# Fitting a nanobody to the loops of PI4KG6

How does a binder grip a surface where oily side chains sit among charges and backbone polar groups? Burying the oily parts is favorable, but every polar group that loses its water needs a new partner. That is the problem at this loop-rich site on phosphatidylinositol 4-kinase gamma 6 (PI4KG6) from Arabidopsis thaliana. All structures and binding effects here are computed predictions, not measurements.

The target sequence: GVEPIPVNGGLGGAYYFRDEKGQSVAIVKPTDEEPFAPNNPKGFVGKALGQPGLKPSVRVGETGFREVAAYLLDYDHFANVPPTALVKITHSVFNVNDGMDGNKSREKKKLVSSKIASFQKFVPHDFDASDHGTSSFPVASVHRIGILDIRILNTDRHGGNLLVKKLDDGGVGRFGQVELIPIDHGLCLPETLEDPYFEWIHWPQASIPFSEEELDYIQSLDPVKDCEMLRRELPMIREACLRVLVLCTVFLKEAAVFGLCLAEIGEMMTREFRAGEEEPSELEMLCIEAKRLTTEQDVLSP

The starting nanobody: EVQLVESGGGLVQPGGSLTLSCAASGFEVSDNYLAWYRQAPGKKRELVAGIWAGGSTRYADSVKGRFTISRDNAKNSVYLQMNSLRAEDTAVYYCAASWGWASFYYGFIYWGQGTLVTVSS

This is the structural model for those sequences.
């Protein structure tokens, strides 16, 4: 096939893999080329795999399985996450920094690198949400993506992570509709409750109540089954990540039954900054109180 | 300072059993990735068994059903129970550790000094 092309944007290593006609078919992100990882091609090195990364609760080298987890949790393609898998790929295009692999050759050969990487289907698109007004986005698309973001406690849902594809409306209408495609889920499922980033909180669509279809989907979610599936499909995943998933899914289900809209739920999960200090979210405060009550019961019961 | 100290190696007859231990200090086995490797003379070091932070285990095909990796979080230790030992199991066994899951593919950061297991009549 055609030689892969390194992606110029972002802080980590990423590569467009192309078919024989030169069309992109996948985006590949090696685990050891993430920000701070040993083989990062953009100078952001200095940590070992498994050390705290850009977000304290997401370790270096662990965004790839998070990318896959977001896809696996997207039942029935409800949020429209592109197909994603972890793969082992060998290719000379992958970056190897001097001294990180122990190369001692006097004449350094360019070694073919075998890496573990996330492999995500490339989705043709026209722009991302940061380059487009957001108020015209379909309400259902914003809701479906927001539901996923809440479940996985996404810490990085900004407009640059939402691809926009114009839809053909049959050629007769004046108004095109758009399809939203969420990407870049590497900073989801943190190991603790952390401040999420949900740009959609401020979008008008997020203030519209959930539809009956959306409520049915939410009520069908089973976080115990989610964890069983993730342990099976991603056995490297940490239990701390799974506890966050359970907590956020239970919270979503209870909040939706109570009648909260997407924006209200997102606000309860978001920390506020007051007087120069970051304060726990309402969800974090609820968890702190619940833990206190459980601990008091355990001491008193026996 | 991370340290890994293996023990439990020795001479054993074919069909016998042996338990290797790896005592870790400087990090928590409960939240990290550990493995046993072995190296016979003149051969490459090979993975024998691994245990992920969540407790999932993996084994080389040559030892499945005979060896068991386990951990004791209270003692900060990892074990390799070796049953039905064969002459081809003779090797120096190494404990390895890393903070990251991908070390099973890219190599582990911390290594013990090794403990010799000899299987002969």

Numbering runs sequentially along each chain, without an antibody scheme. The nanobody initially meets the target's P235–R238 stretch with its binding loops CDR1 and CDR2, while CDR3 reaches target residues including L49, F65 and I116. Each variant is built on and compared with the baseline, the best design so far.

## W99D

Replacing this CDR3 tryptophan with aspartate is predicted to diminish binding sharply. The binder's W99 lies against target A48, G50 and Q51, and its backbone hydrogen-bonds to target R238. With aspartate, the nanobody has no reliable placement. A short, charged side chain probably cannot replace the ring's broad surface, and the baseline stands.

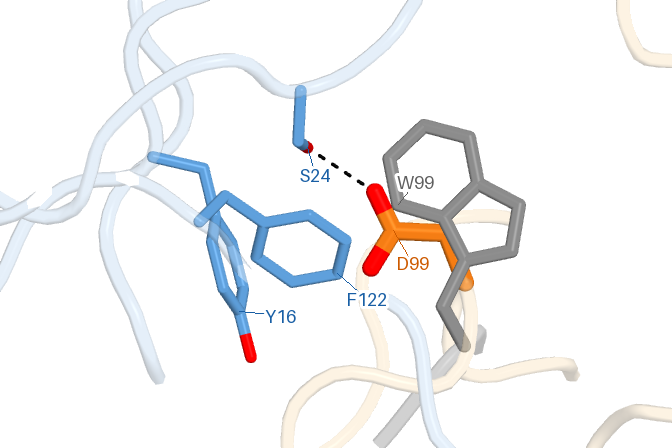
W99D near target Y16, S24 and F122, with the baseline overlaid on the variant's pose (old side chain gray, new orange, target blue). Only one of the repeated predictions is pictured each time, with dashes for its possible hydrogen bonds; the text counts only contacts that most of the models share.

## W99H and G100M

This CDR3 pair is predicted to bind far worse and is dropped. Histidine shrinks the ring at binder position 99, while methionine adds bulk where G100 only grazes target L49, G50 and E62. Lost packing or crowding could be responsible, but the resulting complex is too uncertain to tell.

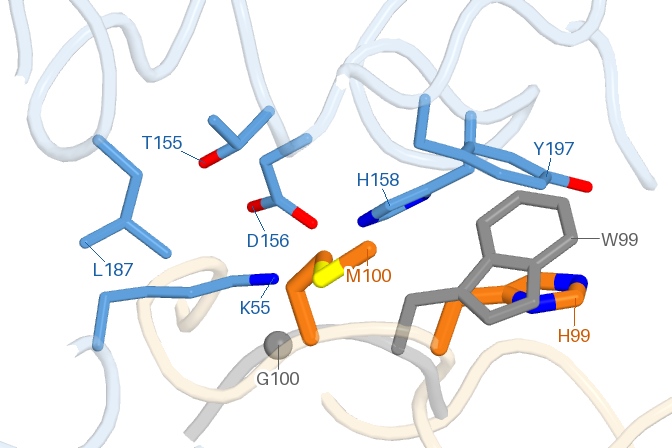
W99H and G100M near target K55, D156 and H158, with the baseline overlaid.

## W99Y and G100S

Tyrosine and serine at the same positions are predicted to boost binding. The binder's Y99 gives up target A48 and Q51 but keeps the G50 contact and the backbone hydrogen bond to R238. Its neighbor S100 now rests against target L49.

A sizable aromatic followed by a small residue seems to suit this target loop, although neither mutation can be credited alone. Both enter the baseline.

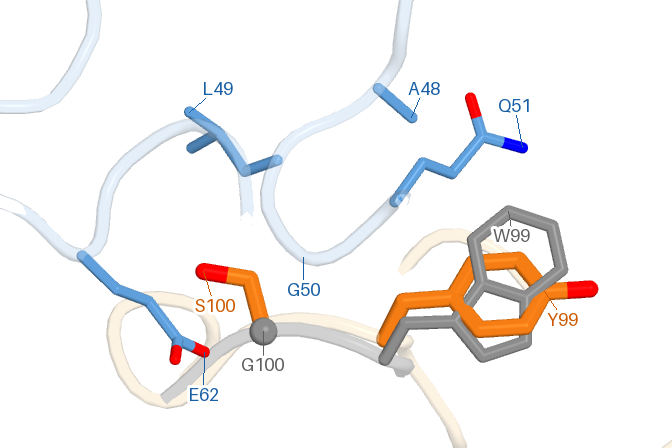
W99Y and G100S beside target A48, L49, G50, Q51 and E62.

## S100K and A102V

Together, these CDR3 mutations are predicted to diminish binding greatly. In the baseline, binder S100 meets target L49, and binder A102 brushes target T31 and L49. The variant settles into no dependable pose. A long, charged lysine may be hard to accommodate, or the branched valine may fit poorly. Neither is kept.

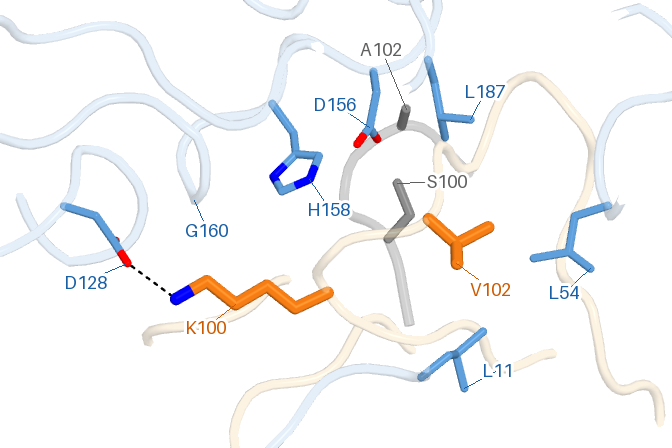
S100K and A102V near target L54, D156 and H158, with the baseline overlaid.

## A102D and Y105V

The variant carrying A102D and Y105V is predicted to bind much worse, so the baseline holds. Aspartate puts a charge near the target's oily L49, and valine removes the CDR3 ring that lies against target K88 and I116. Either could be costly, and there is no trustworthy pose to distinguish them.

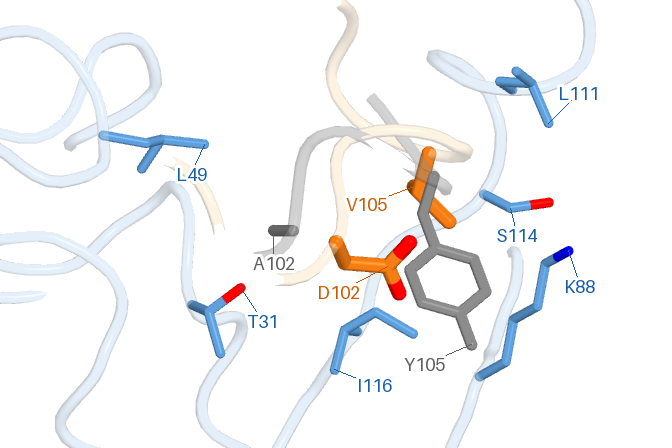
A102D and Y105V with target T31, L49, K88 and I116.

## G107R

Arginine at this CDR3 position is predicted to diminish binding severely and is discarded. The binder's G107 has no persistent target contact, and the variant's placement is uncertain, so contacts do not explain the result. Glycine may permit a loop shape that arginine disrupts.

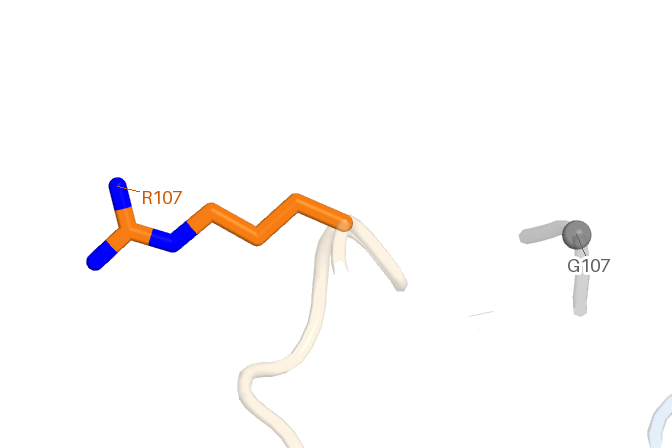
G107R with the baseline overlaid and no target residue close enough to draw.

## Y105H

With Y105H alone, the nanobody is predicted to bind far worse. The binder's Y105 leans on target K88 and I116, whereas the histidine variant has no convincing pose. A smaller, more polar ring plausibly covers isoleucine and the carbon chain of lysine less well. Tyrosine stays.

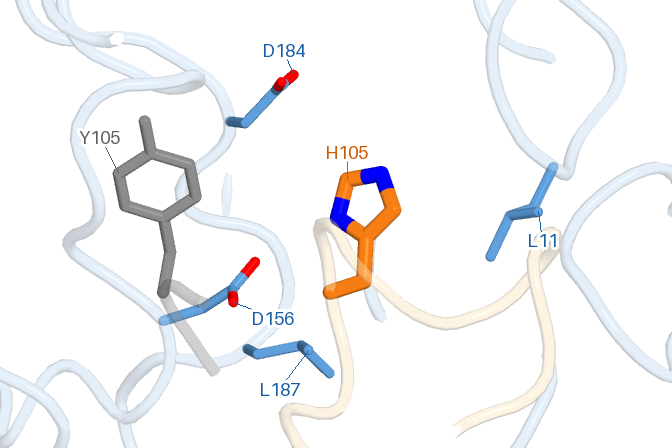
Y105H near target L11, D156, D184 and L187, with the baseline overlaid.

## Y33E

In CDR1, Y33E is predicted to diminish binding heavily and is not retained. The binder's Y33 rests on target R238. Glutamate might look like a natural partner for arginine, yet no reliable complex emerges. The likely lesson is that a flat ring against this arginine offers something an opposite charge cannot replace.

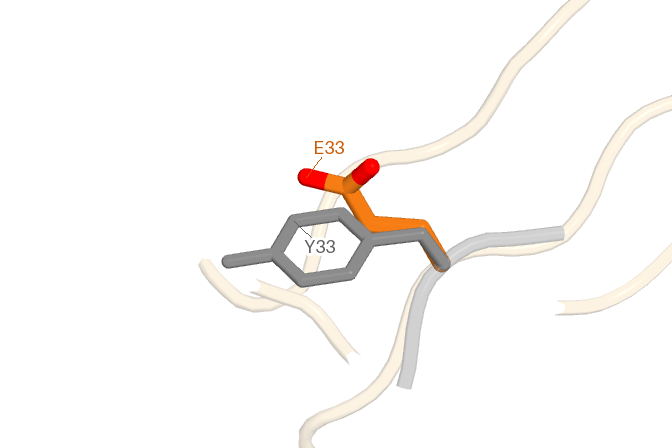
Y33E with the baseline overlaid and no target residue within drawing range.

## A102T and I109D

These two CDR3 mutations are predicted to boost binding greatly, and both join the baseline. The binder's T102 brushes target T31 and L49, as alanine does, and now G61 too. Binder position 109 has no lasting target contact before or after.

Elsewhere, binder D31 gains contact with target E239 and a hydrogen bond to the backbone of target A240. Binder Y106 loses its hydrogen bond to target T31 and its packing against target D32. These trades do not clearly explain so large a gain. The loops may sit differently, through either mutation or both.

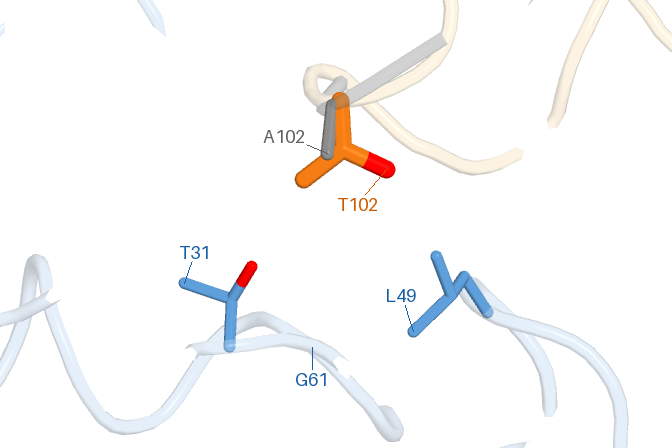
A102T beside target T31, L49 and G61.

## W52F and W101H

Shrinking both tryptophans gives a variant predicted to bind far worse. In CDR2, W52 covers target P235 and M236. In CDR3, W101 nestles among target T31, E62, F65, L86, I116 and M236 and hydrogen-bonds to the backbone of target G61. Smaller rings probably leave gaps, although the variant cannot be placed reliably. Neither mutation carries forward.

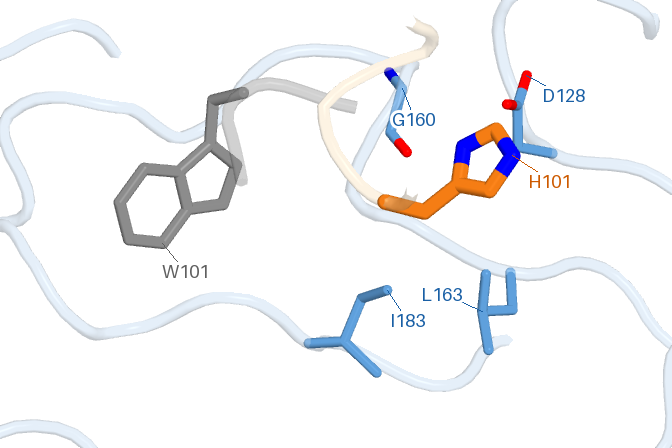
W101H near target D128, G160, L163 and I183, with the baseline overlaid.

## W101N and Y106Q

Two amides in place of CDR3 aromatics are predicted to diminish binding steeply. Besides the W101 ring, the binder loses Y106, which contacts target L49 and K115 and hydrogen-bonds to the backbone of target I116. Amides can form hydrogen bonds but presumably offer too little nonpolar surface. No credible pose results, and the baseline remains.

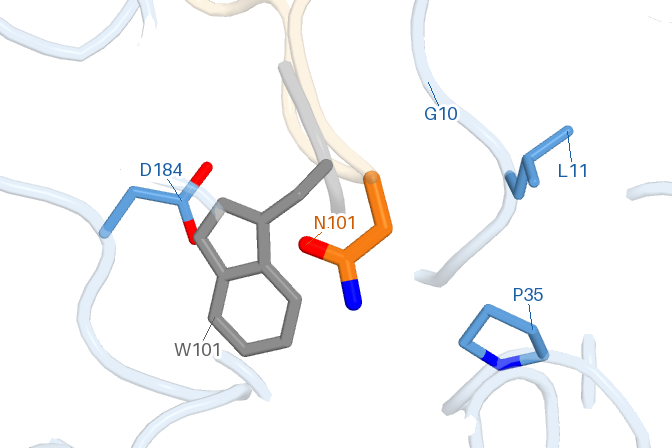
W101N near target G10, L11, P35 and D184, with the baseline overlaid.

## W101A

The single mutant W101A is predicted to bind much worse and is set aside. Its pose is uncertain, but it isolates binder position 101. A methyl group can neither span target F65, L86, I116 and M236 nor donate a hydrogen bond to target G61. That suggests losing this tryptophan also contributes to the two preceding results.

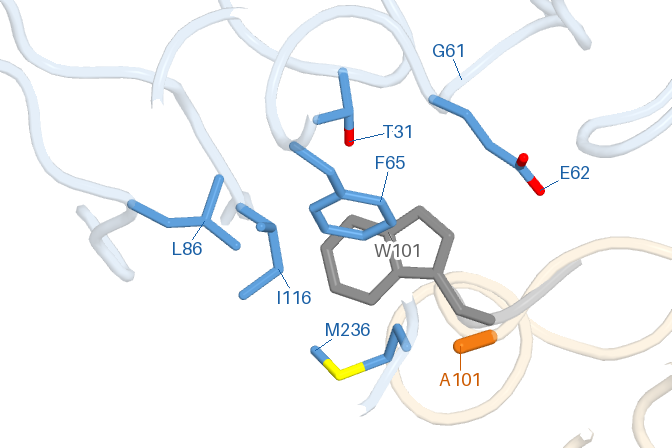
W101A with target G61, F65, L86, I116 and M236.

## W52E and Y105V

This combination is predicted to diminish binding by a wide margin, leaving the baseline unchanged. The binder's E52 only skims target P235 and M236, which tryptophan covers, while binder V105 still meets target I116.

Binder T102 and Y106 gain some packing, but binder D31 loses its contacts with target E239 and A240, and binder N32 loses a hydrogen bond to target R238. A carboxylate seems a poor match for proline and methionine, though Y105V may share the blame.

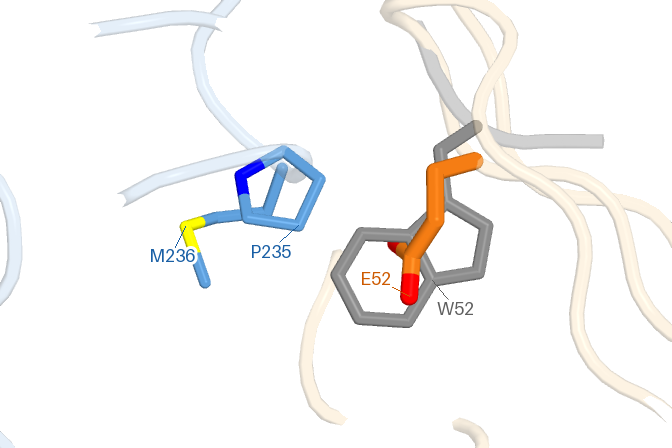
W52E beside target P235 and M236.

## W52Y and A53S

With these CDR2 mutations, the nanobody is predicted to bind slightly better, and both are kept. The binder's Y52 preserves the packing against target P235 and M236. Binder S53 trades alanine's packing against target R238 for light contact along M236, I237 and R238.

Farther away, binder Y106 regains its contacts with target T31 and D32, while binder D31 loses some with target R238 and E239. The small net gain cannot be assigned to either mutation.

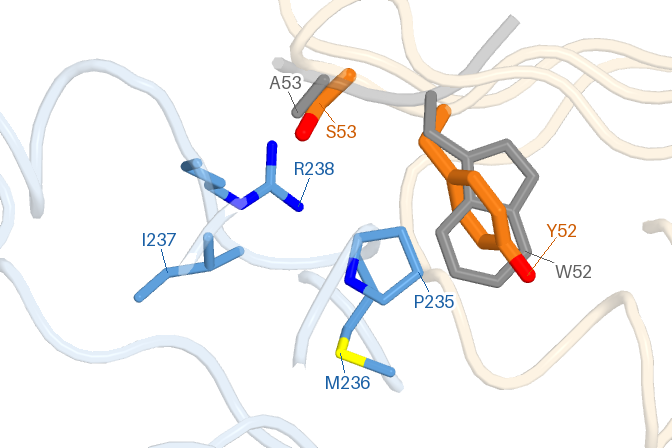
W52Y and A53S beside target P235, M236, I237 and R238.

## The resulting design

The best design overall combines W52Y, A53S, W99Y, G100S, A102T and I109D. It is predicted to bind far better than the starting nanobody, with a confidently modelled interface.

Its sequence: EVQLVESGGGLVQPGGSLTLSCAASGFEVSDNYLAWYRQAPGKKRELVAGIYSGGSTRYADSVKGRFTISRDNAKNSVYLQMNSLRAEDTAVYYCAASYSWTSFYYGFDYWGQGTLVTVSS

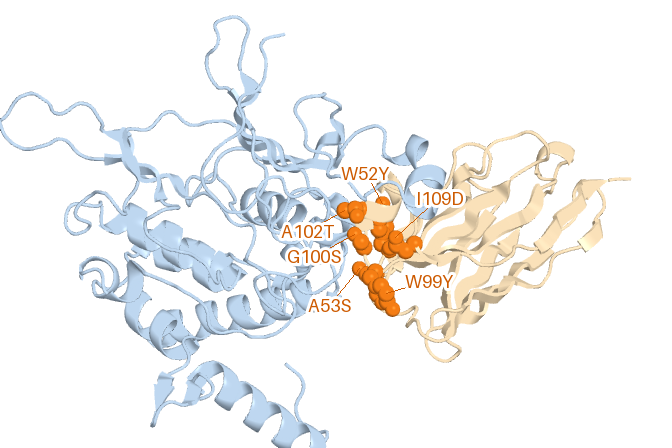
The final complex, with the target pale blue, the binder pale orange and the mutated side chains as orange spheres.

## What this target wants

The predictions favor aromatic side chains that combine broad packing with hydrogen bonding. Binder W101 is central, filling a largely hydrophobic patch while bonding to the backbone of target G61. Binder Y105 covers target I116, and binder Y106 hydrogen-bonds to target T31 and the I116 backbone.

Along the target's P235–R238 loop, they favor tyrosine at binder position 33 and tyrosine or tryptophan at 52. Binder S56 adds contact with target P235, and the backbones of binder D31 and Y99 hold target R238. A large aromatic appears to suit binder position 99, with small residues nearby: serine at 100, threonine at 102 and glycine at 107. Support for that serine and threonine, as for S53 and D109, comes only from paired mutations.

The predictions disfavor trading the binder's interface aromatics for smaller polar or acidic residues, trimming W101 to alanine, and placing arginine at 107. Long side chains at binder position 100 also look risky, though they appear only alongside other mutations.